Client: The target is an AimR family lysis-lysogeny pheromone receptor from Bacillus thuringiensis: ACGGTPIKSSYFGRIKEGLAYAYLVQDNLEMSRSLCQEILNIEDLKGCFHLLRASALVYLAESYTFDCYETASSYINKSLEQLEPCNFEREMQRKQSILNTFAFIKLVNKQELRSIEIYHPAEKAFLEVVKGNYEDAVEILNDLEKKNGILTPMQYCYLGAARNDISLIQKSIELFECAGNRFYCKLPKKMVVEFNKNGIIYKGGAI

The starting design is an 81-residue minibinder: METLAEFLAKFSEKELLASISQLKEALKILKKVAESSPSFGIIAELIAEIRELLKEARKAYREYRKNNGEPPIEGIFDDDD

Folding the sequences together gives this model.
């Protein structure tokens, strides 16, 4: 077995990790997925790159959020496997991040909600939207705004869904587009489509 | 164990410039999308990591030029990252 050139693989792998996420957010899924596969092809006989591999796998999963839940779920599980056993604080923190990403994927697809693990209040609010508990979602999001002084574009999306307020959904889209975040912008854009069809931005409670 | 500085010192000029270009591209995109990322805290760590690599690659390129009798490149590496 060869540990070869761990600094070379680490250096180029970390560049690819950064670019893979950057392209994911820009909705350049072909480039993002290709870079993730390059990371996964790095020889890792001594297990030196488990965190890097976990990142590649969670970005692959994330890229399927709006396309195929089963593929996304499969990549999440493979990502979590990279962190077993989870004995150190960095691996534990990464596991929570992966599980919160999985929570978002589950919420978007309304899948496996009984096993959902949420580690960020924004996604707790989205869970309440999905459950139809709109006032609870608004309370969480108002607390977030009070604490942070501002809402993120995704949090505007959740709030617009909770209040059935199309102006908040449009604000979310505007902020995503200004940032070049075409991937996550897909969620509020789906809500505009739903509103145009049915007059309701998001219908929760049908879990 | 080989340090990152020792590894980068082995790069040709072409390899250093290509690497700096990739790091600058990643950083530019990540900084632009950071405000809209649902996982904002994680992207901050990714940005910090890319900045560290870029600083090391720029340092290696300055040393390469110095060792080859080239004048320093002012301004190009004064970009705020």

Where do they meet?

Consultant: The binder's first helix lies against target Ile7, Lys8 and Tyr11. Its second runs along target Ile15, Leu19, Ala22 and Val25 to Asn181, and its third covers target Arg14, Glu17 and Tyr21. All structures and binding outcomes here are computed predictions, not measurements.

Client: Characterise the effect of Thr3Trp, Leu8Trp and Phe11Tyr on binding.

Consultant: Unfavourable: predicted binding suffers, so the starting design remains the baseline. Binder Trp3 gains contact with target Ile7, and Trp8 rests on target Tyr11 as leucine does. The binder's new tyrosine leaves target Tyr11 and Phe12 to hydrogen-bond with Lys8, while binder Glu2 and Leu4 lose target Ile7. The added bulk may unsettle this end.

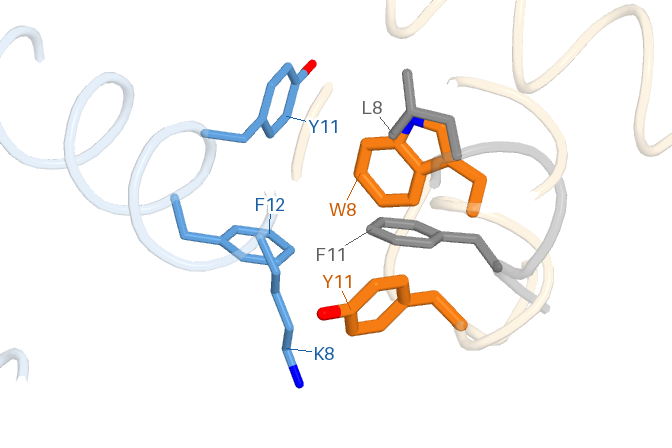
Phe11Tyr and Leu8Trp near target Lys8, Tyr11 and Phe12, with old side chains gray, new ones orange and target residues blue. In every panel, a dashed line is a polar contact in that particular model; a bond that most other predictions lack is treated as absent in the text.

Client: Does the variant with Val33Thr and Ile50Leu outperform the baseline?

Consultant: It is predicted to, and it becomes the new baseline. In the second helix, Thr33 keeps valine's contact with target Val25 and adds Asn181, a polar neighbour that may suit its hydroxyl. In the third, Leu50 settles against target Arg14, which isoleucine only grazes. Either swap could be responsible.

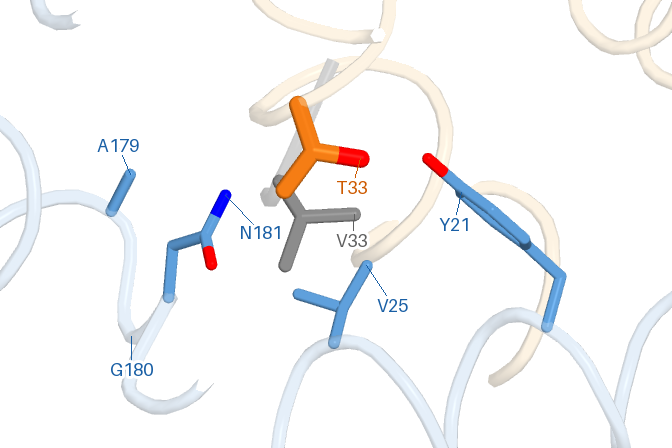
Val33Thr among target Tyr21, Val25 and Asn181.

Client: Choose one label for Phe11Trp with Glu45Leu: beneficial, detrimental or neutral.

Consultant: Detrimental, by prediction. The tryptophan keeps phenylalanine's partners, target Tyr11 and Phe12. In the third helix, uncharged Leu45 gives up glutamate's salt bridges to target Arg90 and Arg94. The cost could come from the lost charge, the larger ring or both.

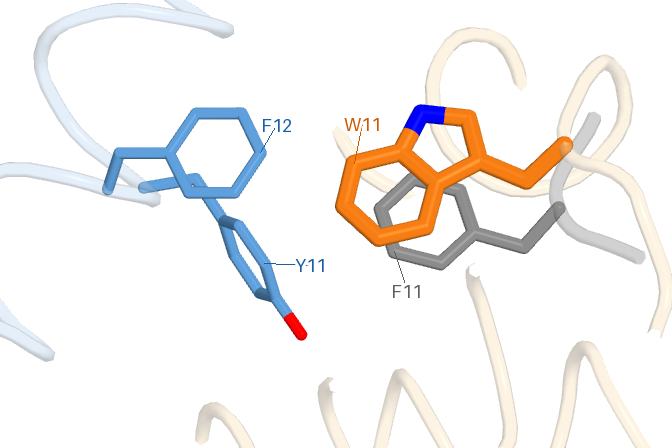
Phe11Trp beside target Tyr11 and Phe12.

Client: Where does the variant with Phe11Val and Pro38Glu stand?

Consultant: Level with the baseline in predicted binding, and level variants are not carried forward. The short valine loses target Tyr11 and Phe12, though binder Phe7 picks up the latter. In the loop after the second helix, Glu38 exchanges target Asn100, Phe104 and Tyr184 for Thr152, Met154 and Gln155, making two hydrogen bonds. Gains and losses may cancel.

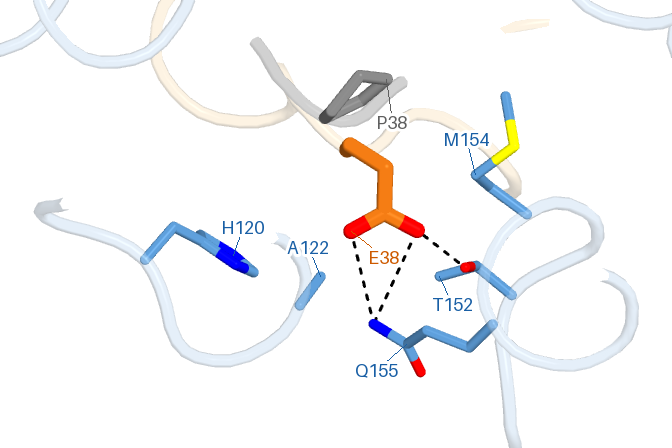
Pro38Glu near target Thr152, Met154 and Gln155, with the old binder laid onto the new pose.

Client: Is the variant with Phe7Ile, Glu45Ala and Leu46Val going to bind worse?

Consultant: Yes, it is expected to. All three side chains shrink. The isoleucine keeps target Ile7 and Lys8 but loses Tyr11, Ala45 cannot pair with target Arg90 or Arg94, and Val46 keeps target Glu17 but loses Gly18. Thinner coverage is a plausible cause.

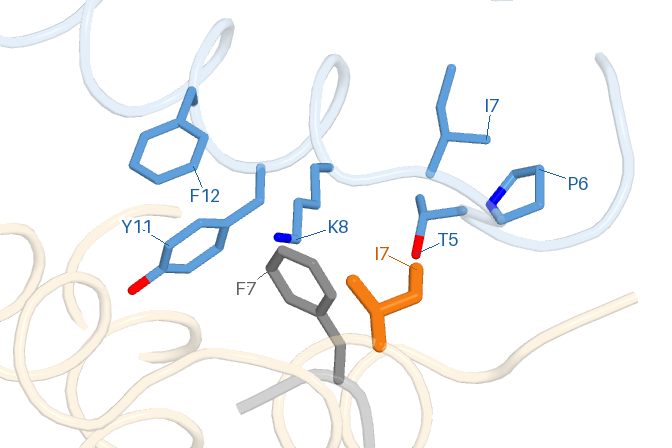
Phe7Ile beside target Ile7, Lys8 and Tyr11.

Client: What effect do Leu30Ile and Ile43Val have?

Consultant: Neutral: modelled binding is essentially unaltered. Binder Ile30 adds target Gly18 and Ala22 to leucine's contact with Tyr21. Binder Val43, one carbon smaller than before, keeps target Tyr21 but loses Tyr59. This patch seems to tolerate modest hydrophobic exchanges.

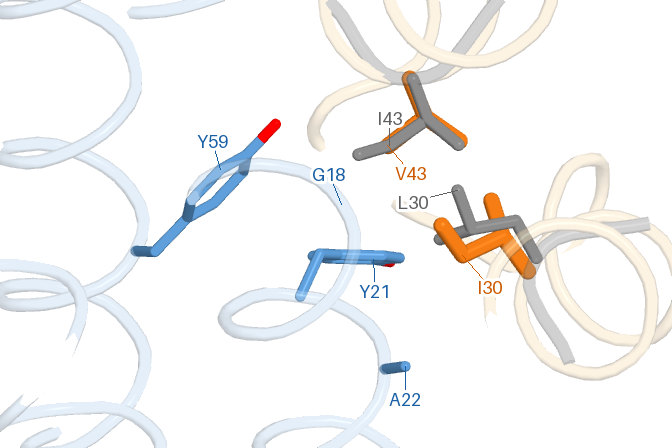
Leu30Ile and Ile43Val around target Gly18, Tyr21, Ala22 and Tyr59.

Client: Is it correct that Glu2Arg, Gln22Glu and Pro38Ile together outperform the baseline?

Consultant: No, predicted performance is on par. Binder position 2 still only brushes target Ile7, and Glu22 lies on target Ile15 and Leu19 as glutamine does. Ile38 loses proline's backbone hydrogen bond to target Asn100 but keeps Phe104 and Tyr184 and adds Met154, reasonable company for a hydrophobic side chain.

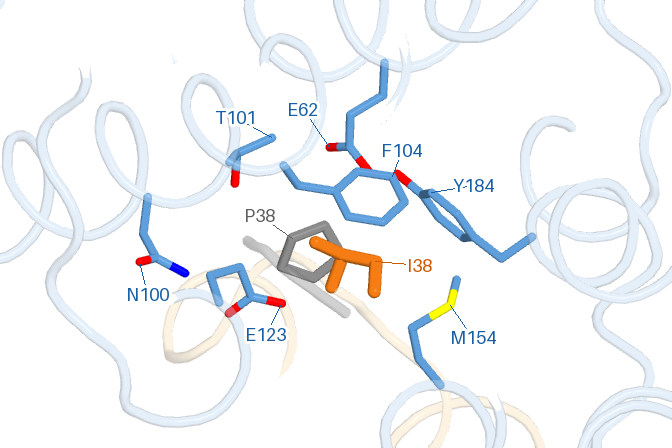
Pro38Ile among target Asn100, Phe104, Met154 and Tyr184.

Client: Which label fits Leu30Tyr, Phe40Leu and Leu46Tyr?

Consultant: Strongly detrimental, by prediction. In the baseline, binder Leu30 touches target Tyr21, binder Phe40 touches target His120, and binder Leu46 lies over target Glu17 and Gly18. The variant cannot be placed reliably, so its contacts are unknown. Two tyrosines may be too bulky against that target helix.

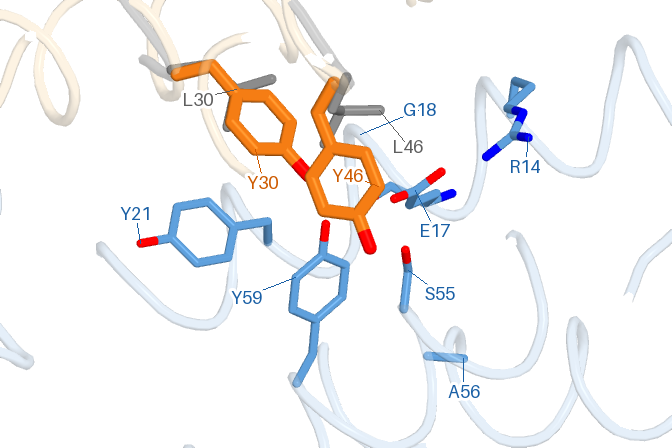
Leu46Tyr and Leu30Tyr near target Glu17, Gly18 and Tyr21, with the variant laid onto the earlier design's pose.

Client: Where do Ser37Thr, Ser39Arg and Glu45Asp leave the design?

Consultant: Level with the baseline, as computed. In the binder loop, Thr37 touches target Tyr21 without serine's hydrogen bond. Arg39 keeps the hydrogen bond to target Thr101 and now forms a salt bridge with Glu62. The shorter Asp45 loses target Arg90 and Arg94, so those bridges appear either dispensable or replaceable by gains elsewhere.

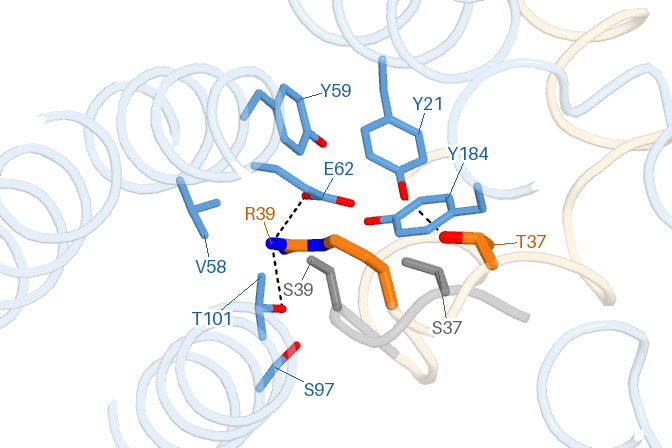
Ser39Arg and Ser37Thr near target Tyr21, Glu62 and Thr101.

Client: Will the variant with Phe40Lys and Leu46Lys bind worse?

Consultant: Yes, worse in the prediction. Lys40 loses phenylalanine's contact with target His120 and finds no lasting partner. Lys46 forms a salt bridge with target Glu17, but leaves Gly18 and sits near the positive Arg94. Binder Glu49 and Leu50 also stop resting on target Arg14. Repulsion and lost packing may outweigh the new bridge.

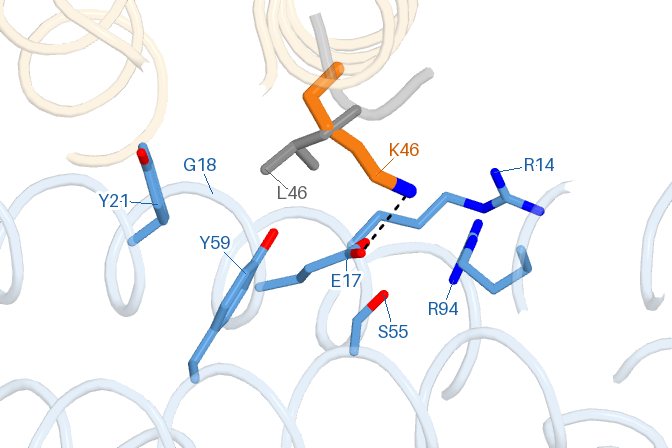
Leu46Lys among target Arg14, Glu17, Gly18 and Arg94.

Client: How do Glu2Gln, Thr33Leu and Pro38Gln affect binding?

Consultant: Unfavourably: modelled binding suffers. Gln2 stays peripheral, and Leu33 adds target Ala179 to Val25 and Asn181. Gln38 trades target Asn100, Phe104 and Tyr184 for Thr152 alone, while binder Ser37 and Ser39 lose hydrogen bonds to target Tyr21 and Glu62. Other variants tolerate replacing the proline, so wider loosening of the loop, or losing threonine, seems a likelier cause.

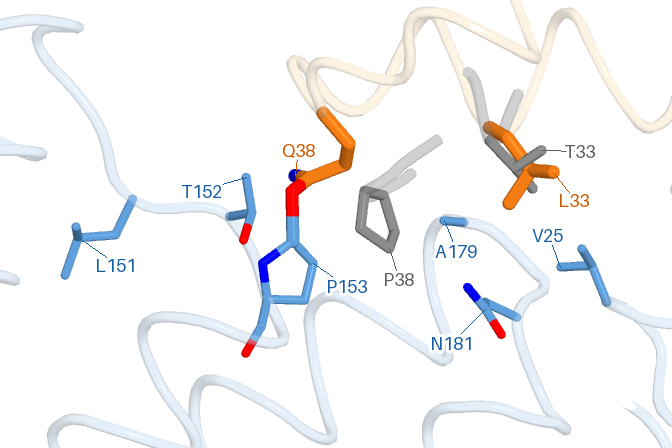
Pro38Gln and Thr33Leu near target Val25, Thr152 and Asn181, with the old binder laid onto the new pose.

Client: Does Ala26Ile with Ile29Leu outperform the baseline?

Consultant: No, the two are predicted to be on par. Along the second helix, Ile26 keeps target Gly18 and reaches Leu19, which binder Gln22 lets go. Leu29 keeps target Ala22 and exchanges Val25 for Gln26. The swaps seem mainly to redistribute contact.

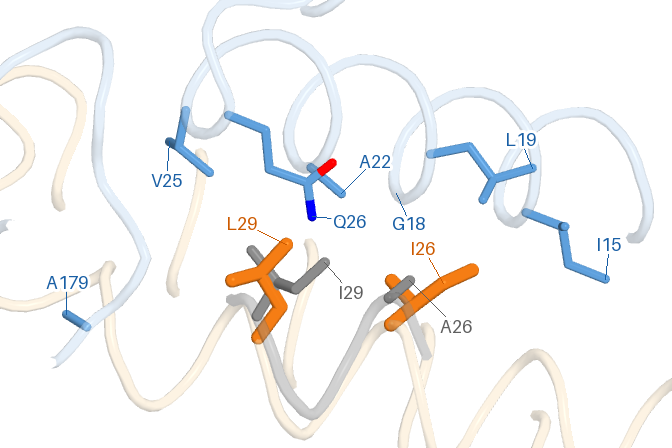
Ile29Leu and Ala26Ile along target Gly18, Leu19, Ala22 and Gln26.

Client: Are Leu8Phe, Ile43Val and Leu46Met beneficial, detrimental or neutral?

Consultant: Detrimental, with a large predicted loss. Phe8 stays on target Tyr11, Val43 again loses target Tyr59, and Met46 adds target Tyr21 and Tyr59 to Glu17 and Gly18. Elsewhere, binder Leu4 and Ser19 lose packing against target Tyr11, and binder Phe11 loses target Phe12. These contacts do not explain so large a drop.

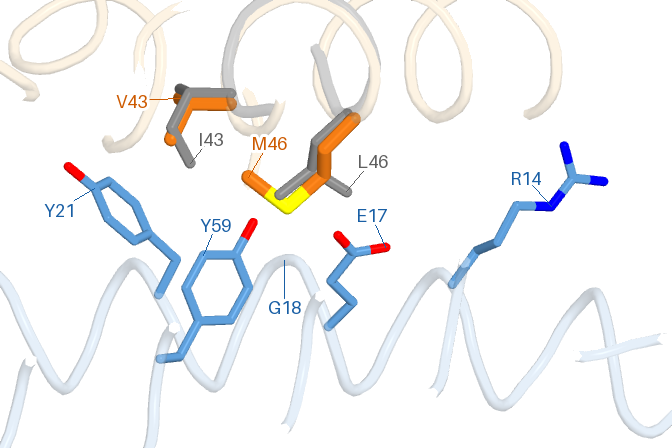
Leu46Met and Ile43Val near target Glu17, Gly18, Tyr21 and Tyr59.

Client: Where does the variant with Leu30Ala, Phe40Arg and Leu53Asp stand?

Consultant: Ahead in predicted binding, so it becomes the baseline. Ala30 still touches target Tyr21. Early in the third helix, Arg40 keeps the contact with target His120, adding a hydrogen bond to it and a salt bridge to Glu123. Further along, Asp53 keeps target Tyr11 and Arg14 and forms a salt bridge with that arginine, while binder Glu49 loses its own. Matching the target's charges plausibly helps, though no swap is isolated.

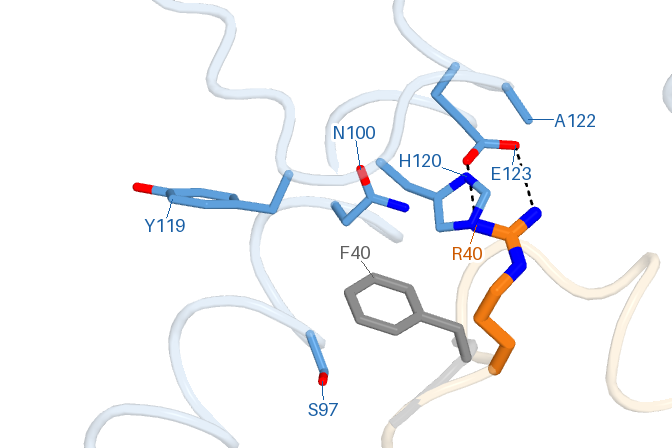
Phe40Arg beside target His120 and Glu123.

Client: Is the variant with Arg40Leu, Leu50Glu and Asp53Glu going to bind worse?

Consultant: Yes, it is predicted to be far worse. Leu40 touches target Phe104, Glu123 and Tyr184 but loses arginine's hydrogen bond and salt bridge. Glu50 leaves target Arg14 and puts negative charge near Glu17. Glu53 still touches target Tyr11 and Arg14, but without the salt bridge. Poorer charge matching along this helix is the likely reason.

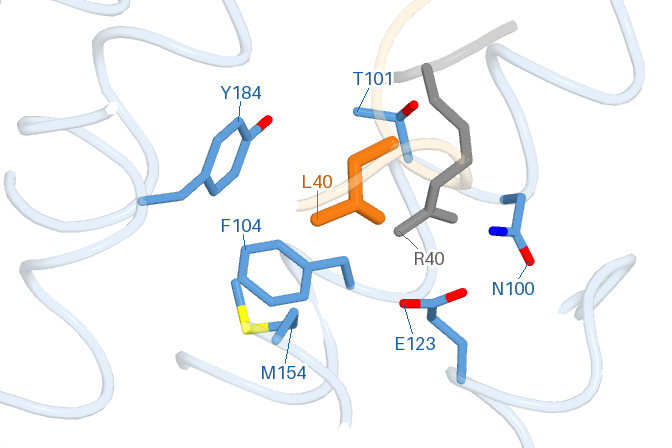
Arg40Leu near target Phe104, Glu123 and Tyr184, with the old binder laid onto the new pose.

Client: Characterise the effect of Glu56Ala, Glu70Ile and Ile76Val.

Consultant: Neutral: computed binding is about the same. Binder position 56 is in the third helix and the others are in the tail. None holds a contact with the target before or after.

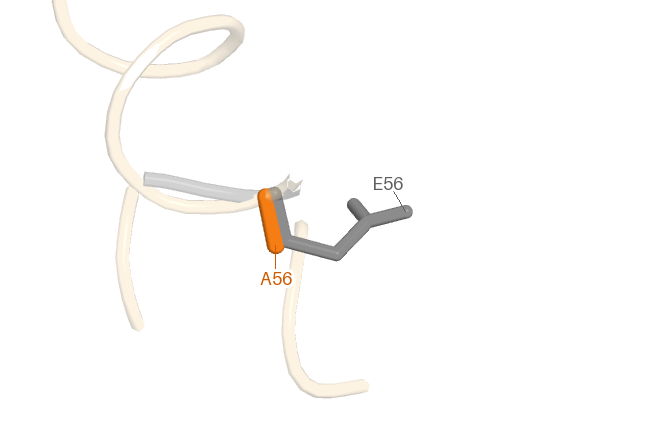
Glu56Ala, with no target residue close enough to draw.

Client: Does Glu74Pro with Asp78Lys outperform the baseline?

Consultant: No, expected performance is on par. Proline restricts the backbone and lysine reverses a charge, but neither tail position engages the target in either design.

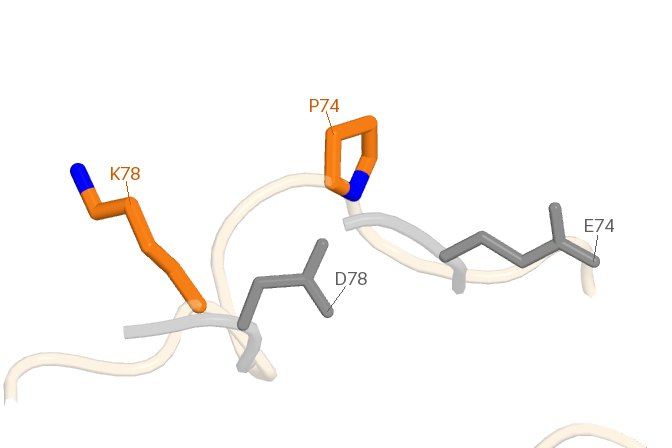
Glu74Pro and Asp78Lys, with the old binder laid onto the new pose and no target residue close enough to draw.

Client: Which label fits Met1Gly with Lys28Arg?

Consultant: Neutral, by prediction. Glycine removes only a glancing contact with target Cys2 and Gly3. Position 28, in the binder's second helix, stays positive and without a steady partner.

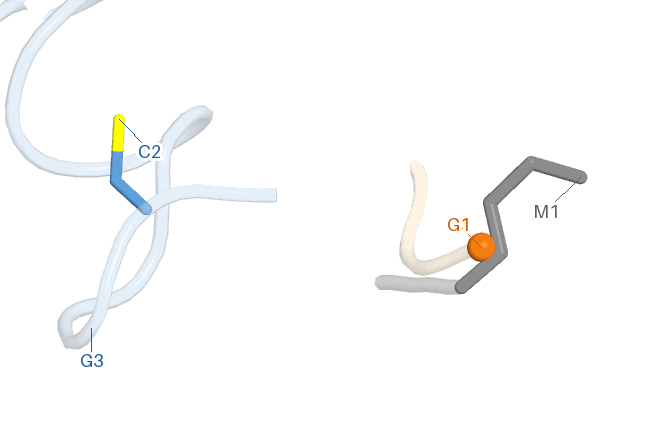
Met1Gly near target Cys2 and Gly3.

Client: Which design is best overall?

Consultant: The one carrying Leu30Ala, Val33Thr, Phe40Arg, Ile50Leu and Leu53Asp. It is predicted to bind far better than the start, with a confidently modelled interface: METLAEFLAKFSEKELLASISQLKEALKIAKKTAESSPSRGIIAELIAELREDLKEARKAYREYRKNNGEPPIEGIFDDDD

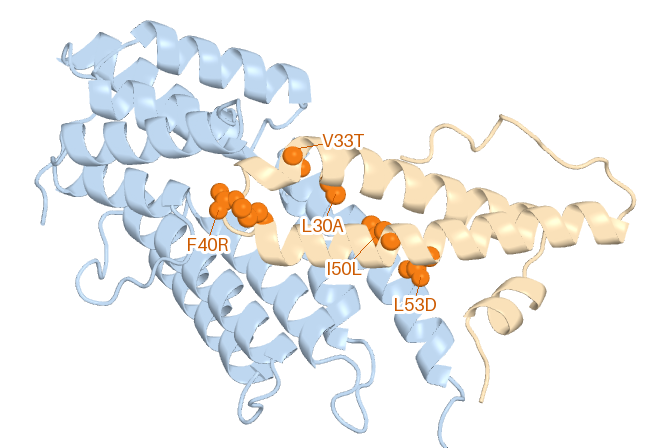
The whole final complex, with the target pale blue, the binder pale orange and side chains that differ from the start as orange spheres.

Client: What does this target want from a binder?

Consultant: The predictions favour a hydrophobic face bordered by matched charges. Binder Leu4, Phe7, Leu8 and Phe11 gather around target Tyr11, while binder Ile43, Leu46 and Leu50 cover the target helix from Arg14 to Tyr21. Alanine suffices at binder position 30, and a small polar threonine at 33 hydrogen-bonds to target Tyr21 and touches Val25 and Asn181. The favoured charges are binder Arg40 at target His120 and Glu123, binder Asp53 at target Arg14 and, less certainly, binder Glu45 at target Arg90 and Arg94.

On the binder, the predictions argue against larger rings at 8 and 11, leucine or lysine at 40, an acid at 50, and replacing Leu46, since every variant that does so fares worse. The tail swaps make little difference. Because all the swaps come in groups, each single-position preference remains an inference.